Side-chain replacements in an antibody Fv designed against an Avibacterium YbjN domain-containing protein

A loop glutamate stands out in the site addressed on the YbjN domain-containing protein from Avibacterium, since both chains of the starting Fv converge on it. Beside it lie an aspartate and strands rich in hydrophobic residues. All structures and binding effects described here are computed, and none has been measured experimentally.

Target sequence: MSNQYTAIELKETLLDQGYREVYIFNEDLVVVKAYGRTYLLGLYPDGDIQILYMLKENSPFSLSKINELNSDYRNASFFTGKDDENTLIVQFTITGLGEKLTPRKVVEGLERADAILRSVDFDDLLD

Starting Fv: VH: EVQLVESGGGLVQPGGSLRLSCAASGFESNGNALHWVRQAPGKGLEWVAAIDPRTGGTYYADSVKGRFTISADTSKNTAYLQMNSLRAEDTAVYYCSRLDFRYLQEVWGQGTLVTVSS VL: DIQMTQSPSSLSASVGDRVTITCRASQDINYDLAWYQQKPGKAPKLLIYSGDLLASGVPSRFSGSRSGTDFTLTISSLQPEDFATYYCQQLYSLVRTFGQGTKVEIK

A model of the two together, with the target as the first chain:
């Protein structure tokens, strides 16, 4: 409990860090519109924060190309939606390893997520 | 693979009590907030209650406050809605719902019918 | 509690029509609004969250927008599977509230 953000606390933290568009979806999920993208921040009970990005296309993503892509990034996972091969989900997890994440580490996680997403050729991942 | 299953619905007289259960399986974490939503026959959705297992916080719609109690048993991956002093307007299908973080999808149960009638 | 006023309560439309459903909040809720689709006998399905984000598995013909306290769900070209009842829900407060719903029927 002391190692966790609540959704309200995380929103306030990100606003204090200079993010302008931070919204609460529910107790488990905070939405951040930044860097030209929308990120979803999932709040885990152990204090970890999962950053998610979804990309929707009109054709399915190639699972083999996604598998190859996953080998390129040590701190990101790429996978399709459940029963939805036209949606790519990109996951970044920030872990405090049992300690509460500092505001700086949350910001650094978002900045790294943005940098990774700018490096990916998403059109190349389509079938 | 992830599932929510409601149970405990049935016919009860006004002033009576029922306890609904929402059993969860396949979720990665027990810490996700859980919501109860009801729908009277032919009517719209009404949010009823929520529990946040991270804080222990419980929240209720005004229409049920003081009569309904939400709780959770994390060892059984089950949430409960204790409904007391039931009224005819509580007649509804009761759903539970939770977020699946892996796919950013809300998971809903099939619903359980509560009928409050003389 | 935050009141959600949804309009219209019902509408009739043909396949291919552009359909617009509006939900007004009684106070500023930023983007803390979700849209749901419900077919008879089924649990609701999340379509849009945070005012304009499509949920996984939702076709691109669905979109959401916000203007102040007014939120709009748009179906750009109605399909046979889109005949359903649609609900908004505010997520701004801990006491959540739904709009009363909009039934979309085939003409």
């Amino acid at each position: 409990m002391s190692n966790q953000y609540t959704a309200i606390e995380l929103k306030e933290t990100l606003l204090d860090q200079g993010y302008r568009e931070v919204y609460i979806f529910n107790e488990d999920l905070v939405v951040v519109k930044a860097y030209g993208r929308t990120y979803l921040l999932g709040l885990y009970p152990d204090g970890d924060i999962q950053i998610l990005y979804m990309l929707k296309e009109n054709s399915p993503f190639s699972l083999s190309k996604i598998n190859e892509l996953n080998s390129d990034y040590r701190n990101a996972s790429f996978f399709t939606g459940k029963d939805d091969e036209n949606t790519l989900i990109v996951q970044f997890t920030i872990t405090g390893l049992g300690e509460k994440l500092t505001p700086r580490k949350v910001v650094e996680g978002l900045e790294r997520a943005d940098a990774i997403l700018r490096s990916v050729d998403f059109d190349d991942l389509l079938d | 693979e992830v599932q929510l299953v409601e149970s405990g619905g049935g016919l009860v007289q006004p002033g009576g009590s029922l306890r609904l259960s929402c059993a969860a399986s396949g979720f990665e974490s027990n810490g996700n907030a859980l919501h109860w939503v009801r729908q009277a026959p032919g009517k719209g959705l009404e949010w009823v209650a929520a529990i946040d297992p991270r804080t222990g916080g419980t929240y209720y719609a005004d229409s049920v406050k003081g009569r309904f109690t939400i709780s959770a048993d994390t060892s059984k991956n089950t949430a409960y809605l204790q409904m007391n002093s039931l009224r005819a307007e509580d007649t509804a299908v009761y759903y539970c719902s939770r977020l699946d973080f892996r796919y950013l999808q809300e998971v809903w149960g099939q619903g359980t019918l509560v009928t409050v009638s003389s | 509690d935050i009141q959600m006023t949804q309009s219209p309560s019902s509408l009739s439309a043909s396949v291919g029509d552009r359909v617009t459903i509006t939900c007004r909040a009684s106070q500023d809720i930023n983007y803390d609004l979700a849209w749901y689709q419900q077919k008879p006998g089924k649990a609701p399905k999340l379509l849009i969250y945070s005012g304009d984000l499509l949920a996984s598995g939702v076709p691109s013909r669905f979109s959401g927008s916000r203007s102040g306290t007014d939120f709009t769900l748009t179906i750009s070209s109605l399909q046979p599977e889109d005949f359903a009842t649609y609900y908004c829900q505010q997520l701004y407060s801990l006491v959540r509230t739904f709009g009363q719903g909009t039934k979309v029927e085939i003409k």

Numbering is sequential along each chain rather than by an antibody scheme. Binder residues are marked VH or VL, and unmarked residues belong to the target. Initially, the glutamate, Glu27, forms a hydrogen bond with VH His35 and a salt bridge with VL Arg96, while Asp28 pairs with VH Arg54. Each mutant derives from the working design, the best obtained so far, and is compared with it.

(1) VH Ser29Asn/Leu104Val with VL Leu91Val is superior by the score and becomes the working design. VH Asn29 rests against Tyr44 and Pro45, whereas the serine has no stable partner. VH Val104 keeps Met54 but gives up Leu40 and Leu52, and VL Val91 only grazes Phe25. Since both valines reduce contact, the added CDR-H1 packing is a plausible source of the gain, although its effect is not isolated.

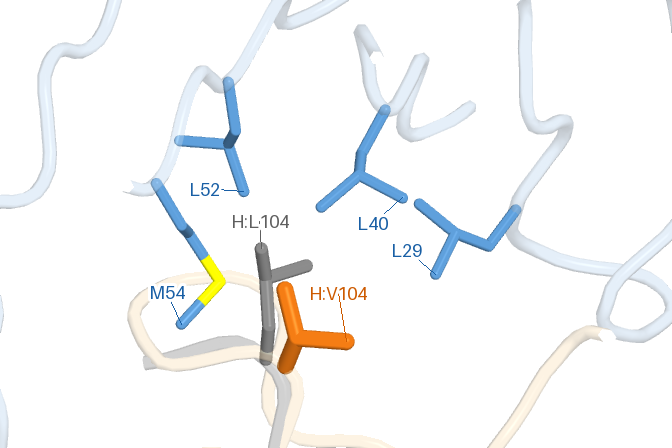
VH Leu104Val near Leu29, Leu40, Leu52 and Met54, with the old side chain gray, the new one orange and target residues blue. Throughout, dashed lines are the polar contacts of just the one model drawn; a bond that most other predictions lack is treated as absent in the text.

(2) With VH Tyr103Pro and VL Ser50Trp, predicted affinity falls sharply. No reliable complex is obtained, so only the old contacts offer clues. VH Tyr103 lies against Phe79, Gly81, Lys82 and Ile89, and proline would remove that aromatic cover while constraining CDR-H3. Tryptophan may also crowd Val31, which VL Ser50 just reaches.

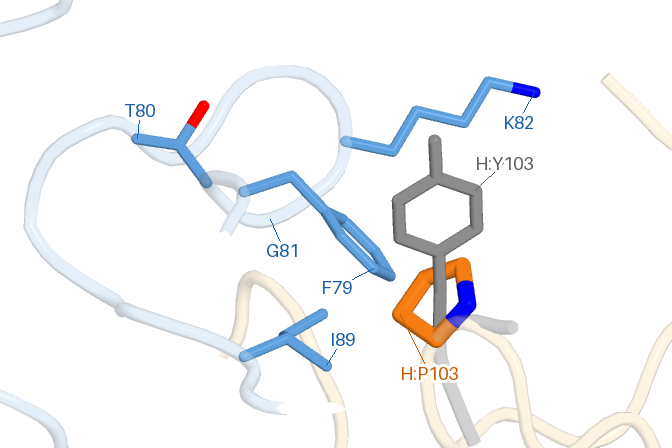
VH Tyr103Pro, superimposed on the working design's pose, with Phe79, Gly81, Lys82 and Ile89.

(3) VH Ala33Lys/Leu99Tyr/Val104Tyr is predicted to be strongly deleterious. In the working design, the alanine sits against Glu27 and bonds through its backbone to Asp28, the leucine contacts Phe25 and Leu29, and the valine meets Met54. All three replacements add bulk at existing contacts, which suggests crowding, but the mutant cannot be placed with confidence.

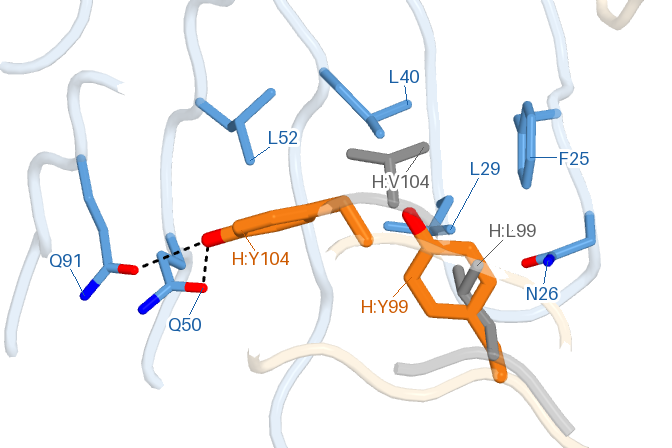
VH Leu99Tyr/Val104Tyr with Phe25, Leu29, Leu40, Gln50 and Leu52.

(4) VH Ala33Arg with VL Asn30Gln is far inferior by the score. The arginine still touches Glu27, but the backbone bond to Asp28 disappears, as does the bond from VH His35 to Glu27. VL Gln30 trades packing on Tyr23 for a hydrogen bond to Lys11. A positive charge might seem suited to the acidic loop, yet this mutant and the previous one suggest that VH position 33 lacks room for a long side chain.

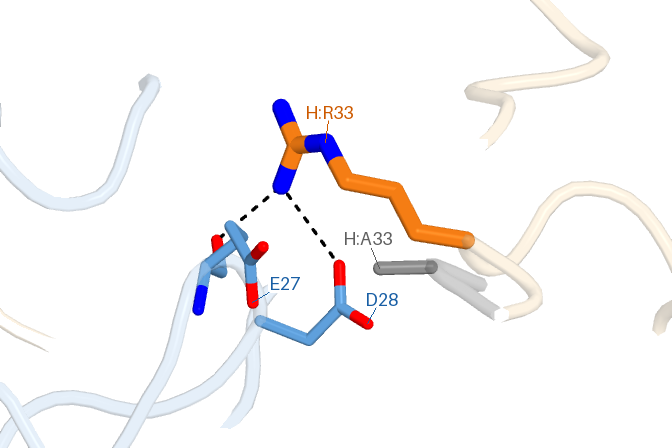
VH Ala33Arg beside Glu27 and Asp28.

(5) Predicted affinity falls for VH Tyr103Thr/Val104Ile with VL Leu54Phe. VH Ile104 adds Leu29 and Leu40 to its contacts, and VL Phe54 settles more fully on Lys56. VH Thr103, however, retains only Ile89 from the patch that tyrosine covers. That loss, together with reduced packing on Tyr44 and Pro45, may outweigh the gains.

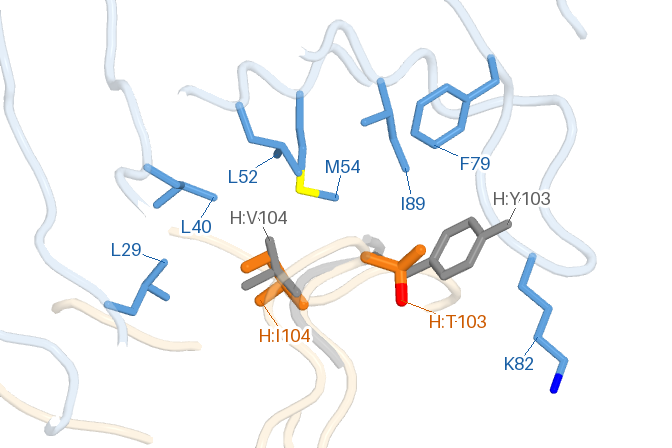
VH Tyr103Thr/Val104Ile with Leu29, Leu40, Met54, Phe79 and Ile89.

(6) VH Asn29Met/Leu99Asn/Arg102Tyr brings a large fall in predicted affinity. Its binding geometry is uncertain. Asparagine is probably a poor substitute for VH Leu99 against the nonpolar Phe25 and Leu29. The mutant also alters the residue that meets Tyr44 and Pro45 and removes an arginine that skims Gln50, Phe79 and Ile89, so the cause remains open.

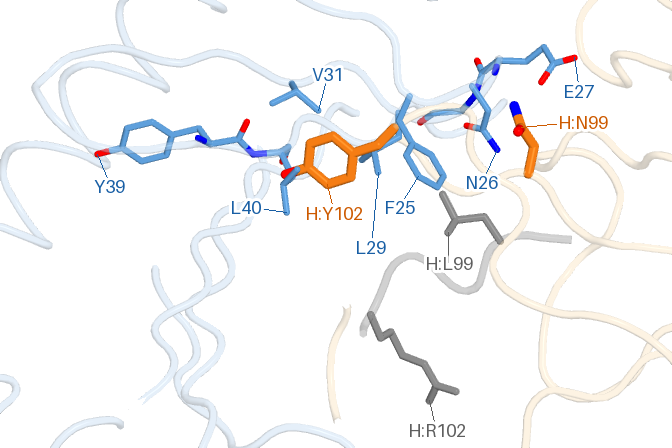
VH Leu99Asn/Arg102Tyr, overlaid on the working design's pose, with Phe25, Glu27, Asp28 and Leu29.

(7) The combination of VH Gln105Met and VL Tyr31Phe/Leu54Tyr is much inferior by the score. Before replacement, VL Tyr31 leans on Tyr23, while VH Gln105 and VL Leu54 make only marginal contact with Lys82 and Lys56, respectively. No dependable pose emerges for the mutant, and these modest contacts do not explain so large an effect.

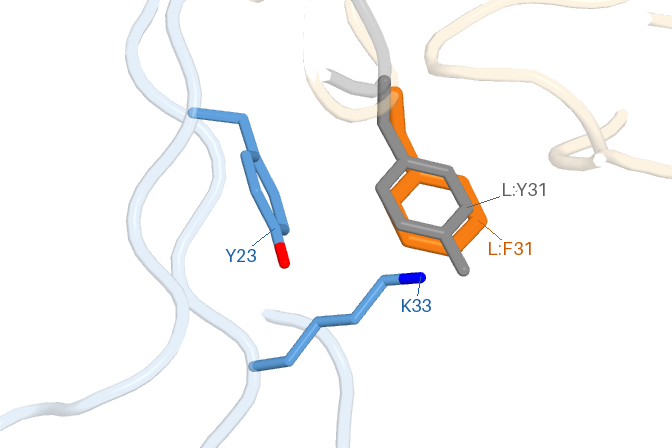
VL Tyr31Phe, placed on the working design's pose, with Tyr23 and Lys33.

(8) With VH Phe101Leu and VL Tyr31Asn, predicted affinity rises sharply, and both replacements are carried forward. VH Leu101 keeps the phenylalanine's contacts with Asp28, Gly42 and Tyr44, loses Leu43, and gains a backbone hydrogen bond to Gln50. The smaller side chain may let CDR-H3 seat more favorably. VL Asn31 maintains contact with Tyr23 and VL Val91 now packs against Phe25, so either chain could contribute.

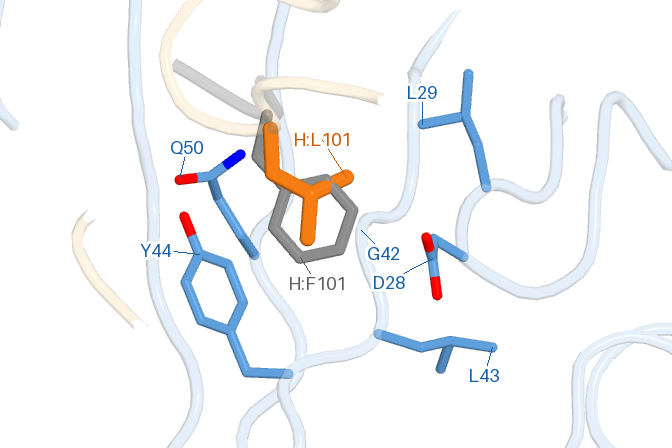
VH Phe101Leu with Asp28, Gly42, Leu43, Tyr44 and Gln50.

(9) VH Leu99Arg/Tyr103Trp is predicted to be highly deleterious. The arginine remains against Phe25 and Leu29, probably at the cost of placing a charge on a hydrophobic surface. Tryptophan covers Phe79, Gly81 and Lys82 but misses Ile89. Hydrogen bonds from VH Asn32 to Asp28 and from the VH Leu101 backbone to Gln50 are also lost.

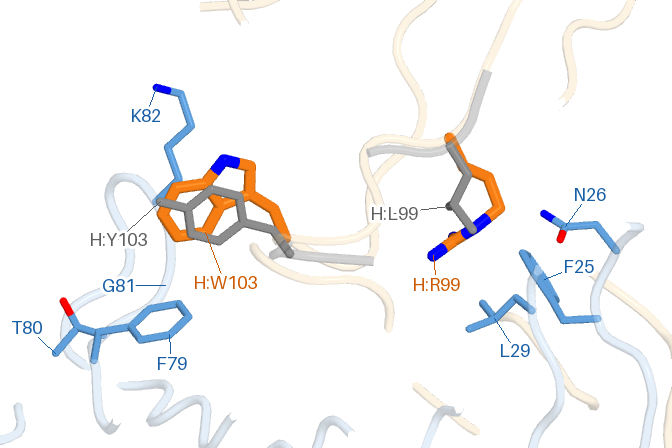
VH Leu99Arg/Tyr103Trp with Phe25, Leu29, Phe79 and Lys82.

(10) For VH Arg54Tyr/Tyr103Leu with VL Asn31Ser, predicted affinity falls steeply. VH Arg54 forms a salt bridge with Asp28 and bonds to the backbones of Glu27 and Leu43, whereas the uncharged tyrosine engages only Pro45. VH Leu103 keeps only Lys82. Because VL Ser31 still contacts Tyr23, the VH replacements are the likelier causes.

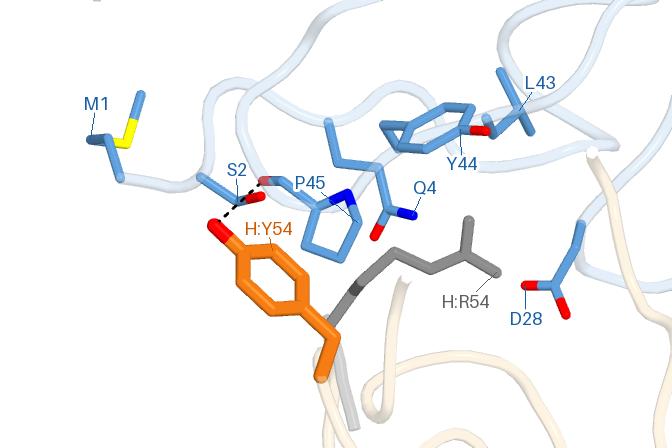
VH Arg54Tyr with Gln4, Asp28, Leu43 and Pro45.

(11) VH Val104Tyr with VL Asp52Ser/Val91Leu proves far inferior by the score. The tyrosine leaves Met54 but reaches Leu52 and forms hydrogen bonds with Gln50 and the nearby target backbone. VL Ser52 forfeits the salt bridge to Lys33, while VL Leu91 stays on Phe25. The new bonds apparently fail to offset the lost charge pair, the cost of accommodating a large polar ring, or both.

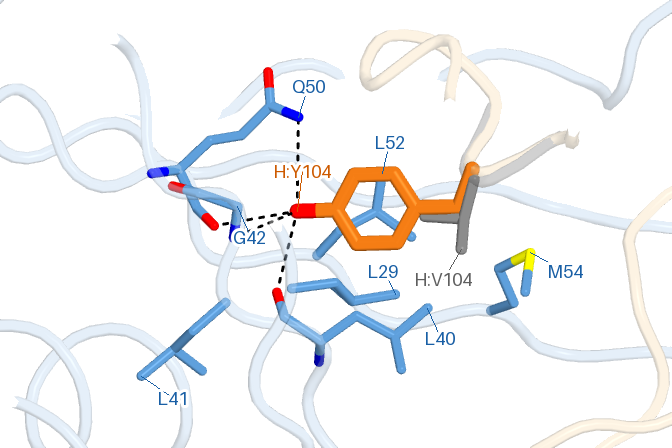
VH Val104Tyr with Leu29, Leu40, Gly42, Gln50, Leu52 and Met54.

(12) VH Asp52Asn/Glu106Leu with VL Asp32Glu is predicted to be beneficial and is adopted as the working design. The longer VL Glu32 preserves the hydrogen bond to the Ile24 backbone, adds a salt bridge to Lys11, and lies along Tyr23 and Ile24. VH Asn52 stays against Glu27, presumably relieving repulsion between two carboxylates. VH Leu106 loses a faint contact with Phe25. The share of each replacement is unresolved.

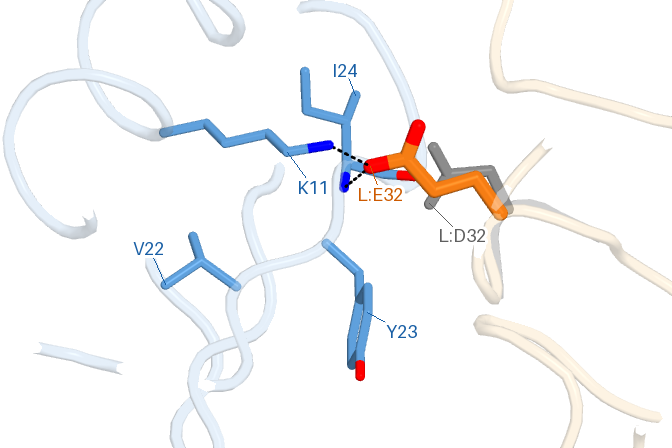
VL Asp32Glu with Lys11, Val22, Tyr23 and Ile24.

(13) VH Leu101Val with VL Asn30Ile/Ser56Gly is inferior by the score. The shorter valine only brushes its neighbors and lacks the backbone bond to Gln50, while VH Asn32 loses its bonds to Asp28 and Leu43. The VL changes look minor, as isoleucine keeps Tyr23 and glycine gives up only a glancing contact with Asp84. Loosening around Asp28 is therefore a reasonable explanation.

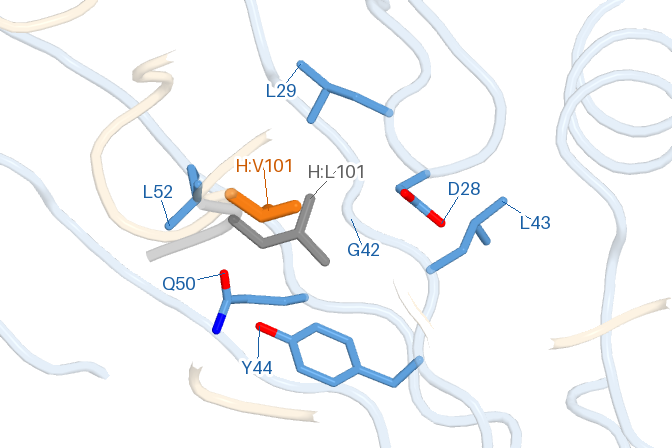
VH Leu101Val with Asp28, Gly42, Tyr44 and Gln50.

(14) On introducing VH Asn32Tyr/Arg54Ala and VL Asn30Tyr, predicted affinity falls. Asp28 loses both its hydrogen bond from VH Asn32 and its salt bridge with VH Arg54, and alanine cannot reproduce the arginine's bonds to Gln4, Tyr5 and Glu27. VL Tyr30 remains on Tyr23, which points to the dismantled polar network as the probable cause.

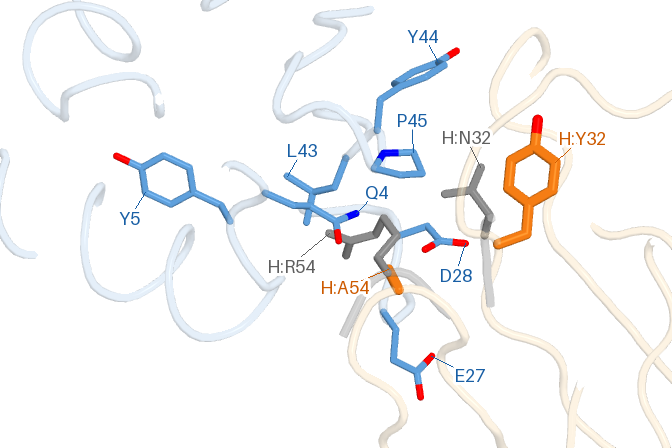
VH Asn32Tyr/Arg54Ala with Gln4, Tyr5, Glu27, Asp28 and Leu43.

(15) VH Glu28Ala/Leu101Val with VL Val91Tyr is predicted to be deleterious. Alanine removes the glutamate's hydrogen bond and packing with Tyr44. VH Val101 keeps the Gln50 bond this time but withdraws from Asp28 and Tyr44, and VH Asn32 again loses its hydrogen bonds. The additional contact of VL Tyr91 with Ile24 seems insufficient to compensate.

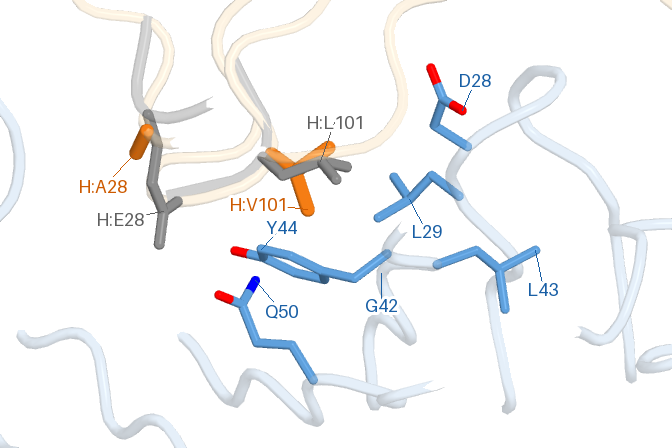
VH Glu28Ala/Leu101Val with target Asp28, Gly42, Tyr44 and Gln50.

(16) Predicted affinity falls greatly with VH Arg54His and VL Val91Ile/Arg96Phe. Histidine retains only Pro45 among the partners of VH Arg54, and VL Phe96 makes no lasting contact in place of the salt bridge to Glu27. VL Ile91 still meets Phe25. Removing the counter-charges of both acidic loop residues at once probably accounts for the result.

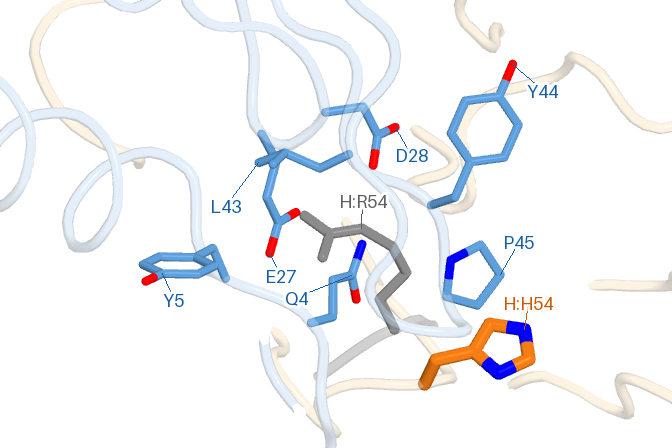
VH Arg54His with Gln4, Glu27, Asp28 and Pro45.

The best design overall is mutant 12, which is far superior to the starting Fv by the score and has a confidently predicted interface. It carries VH Ser29Asn/Asp52Asn/Phe101Leu/Leu104Val/Glu106Leu and VL Tyr31Asn/Asp32Glu/Leu91Val.

Final Fv: VH: EVQLVESGGGLVQPGGSLRLSCAASGFENNGNALHWVRQAPGKGLEWVAAINPRTGGTYYADSVKGRFTISADTSKNTAYLQMNSLRAEDTAVYYCSRLDLRYVQLVWGQGTLVTVSS VL: DIQMTQSPSSLSASVGDRVTITCRASQDINNELAWYQQKPGKAPKLLIYSGDLLASGVPSRFSGSRSGTDFTLTISSLQPEDFATYYCQQVYSLVRTFGQGTKVEIK

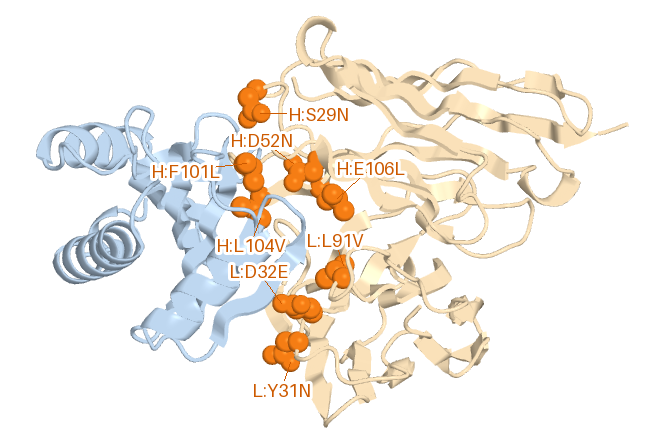
The final complex, with the target pale blue, the Fv pale orange and side chains that differ from the start shown as orange spheres.

Because every mutant combines replacements, the preferences at single positions are inferences. The predictions favor surrounding Glu27 and Asp28 with positive charges and hydrogen-bond donors: VH Arg54 and VL Arg96, supported by VH Asn32, VH His35 and a neutral VH Asn52, with a small alanine at VH 33. Acidic side chains are favored opposite the target's lysines, namely VL Glu32 at Lys11 and VL Asp52 at Lys33. VH Glu28 and VH Asn29 cover Tyr44 and Pro45.

On the strands, the predictions favor closely sized aliphatic residues: leucine at VH 99 against Phe25 and Leu29, leucine at VH 101 against Gly42 and Tyr44, and valine at VH 104 and VL 91. Tyrosine at VH 103 spans the patch from Phe79 to Ile89 more completely than the alternatives tried. The changes to avoid are long side chains at VH 33, polar or charged ones at VH 99, valine at VH 101, tyrosine at VH 104, and added contacts that come at the expense of the salt bridges.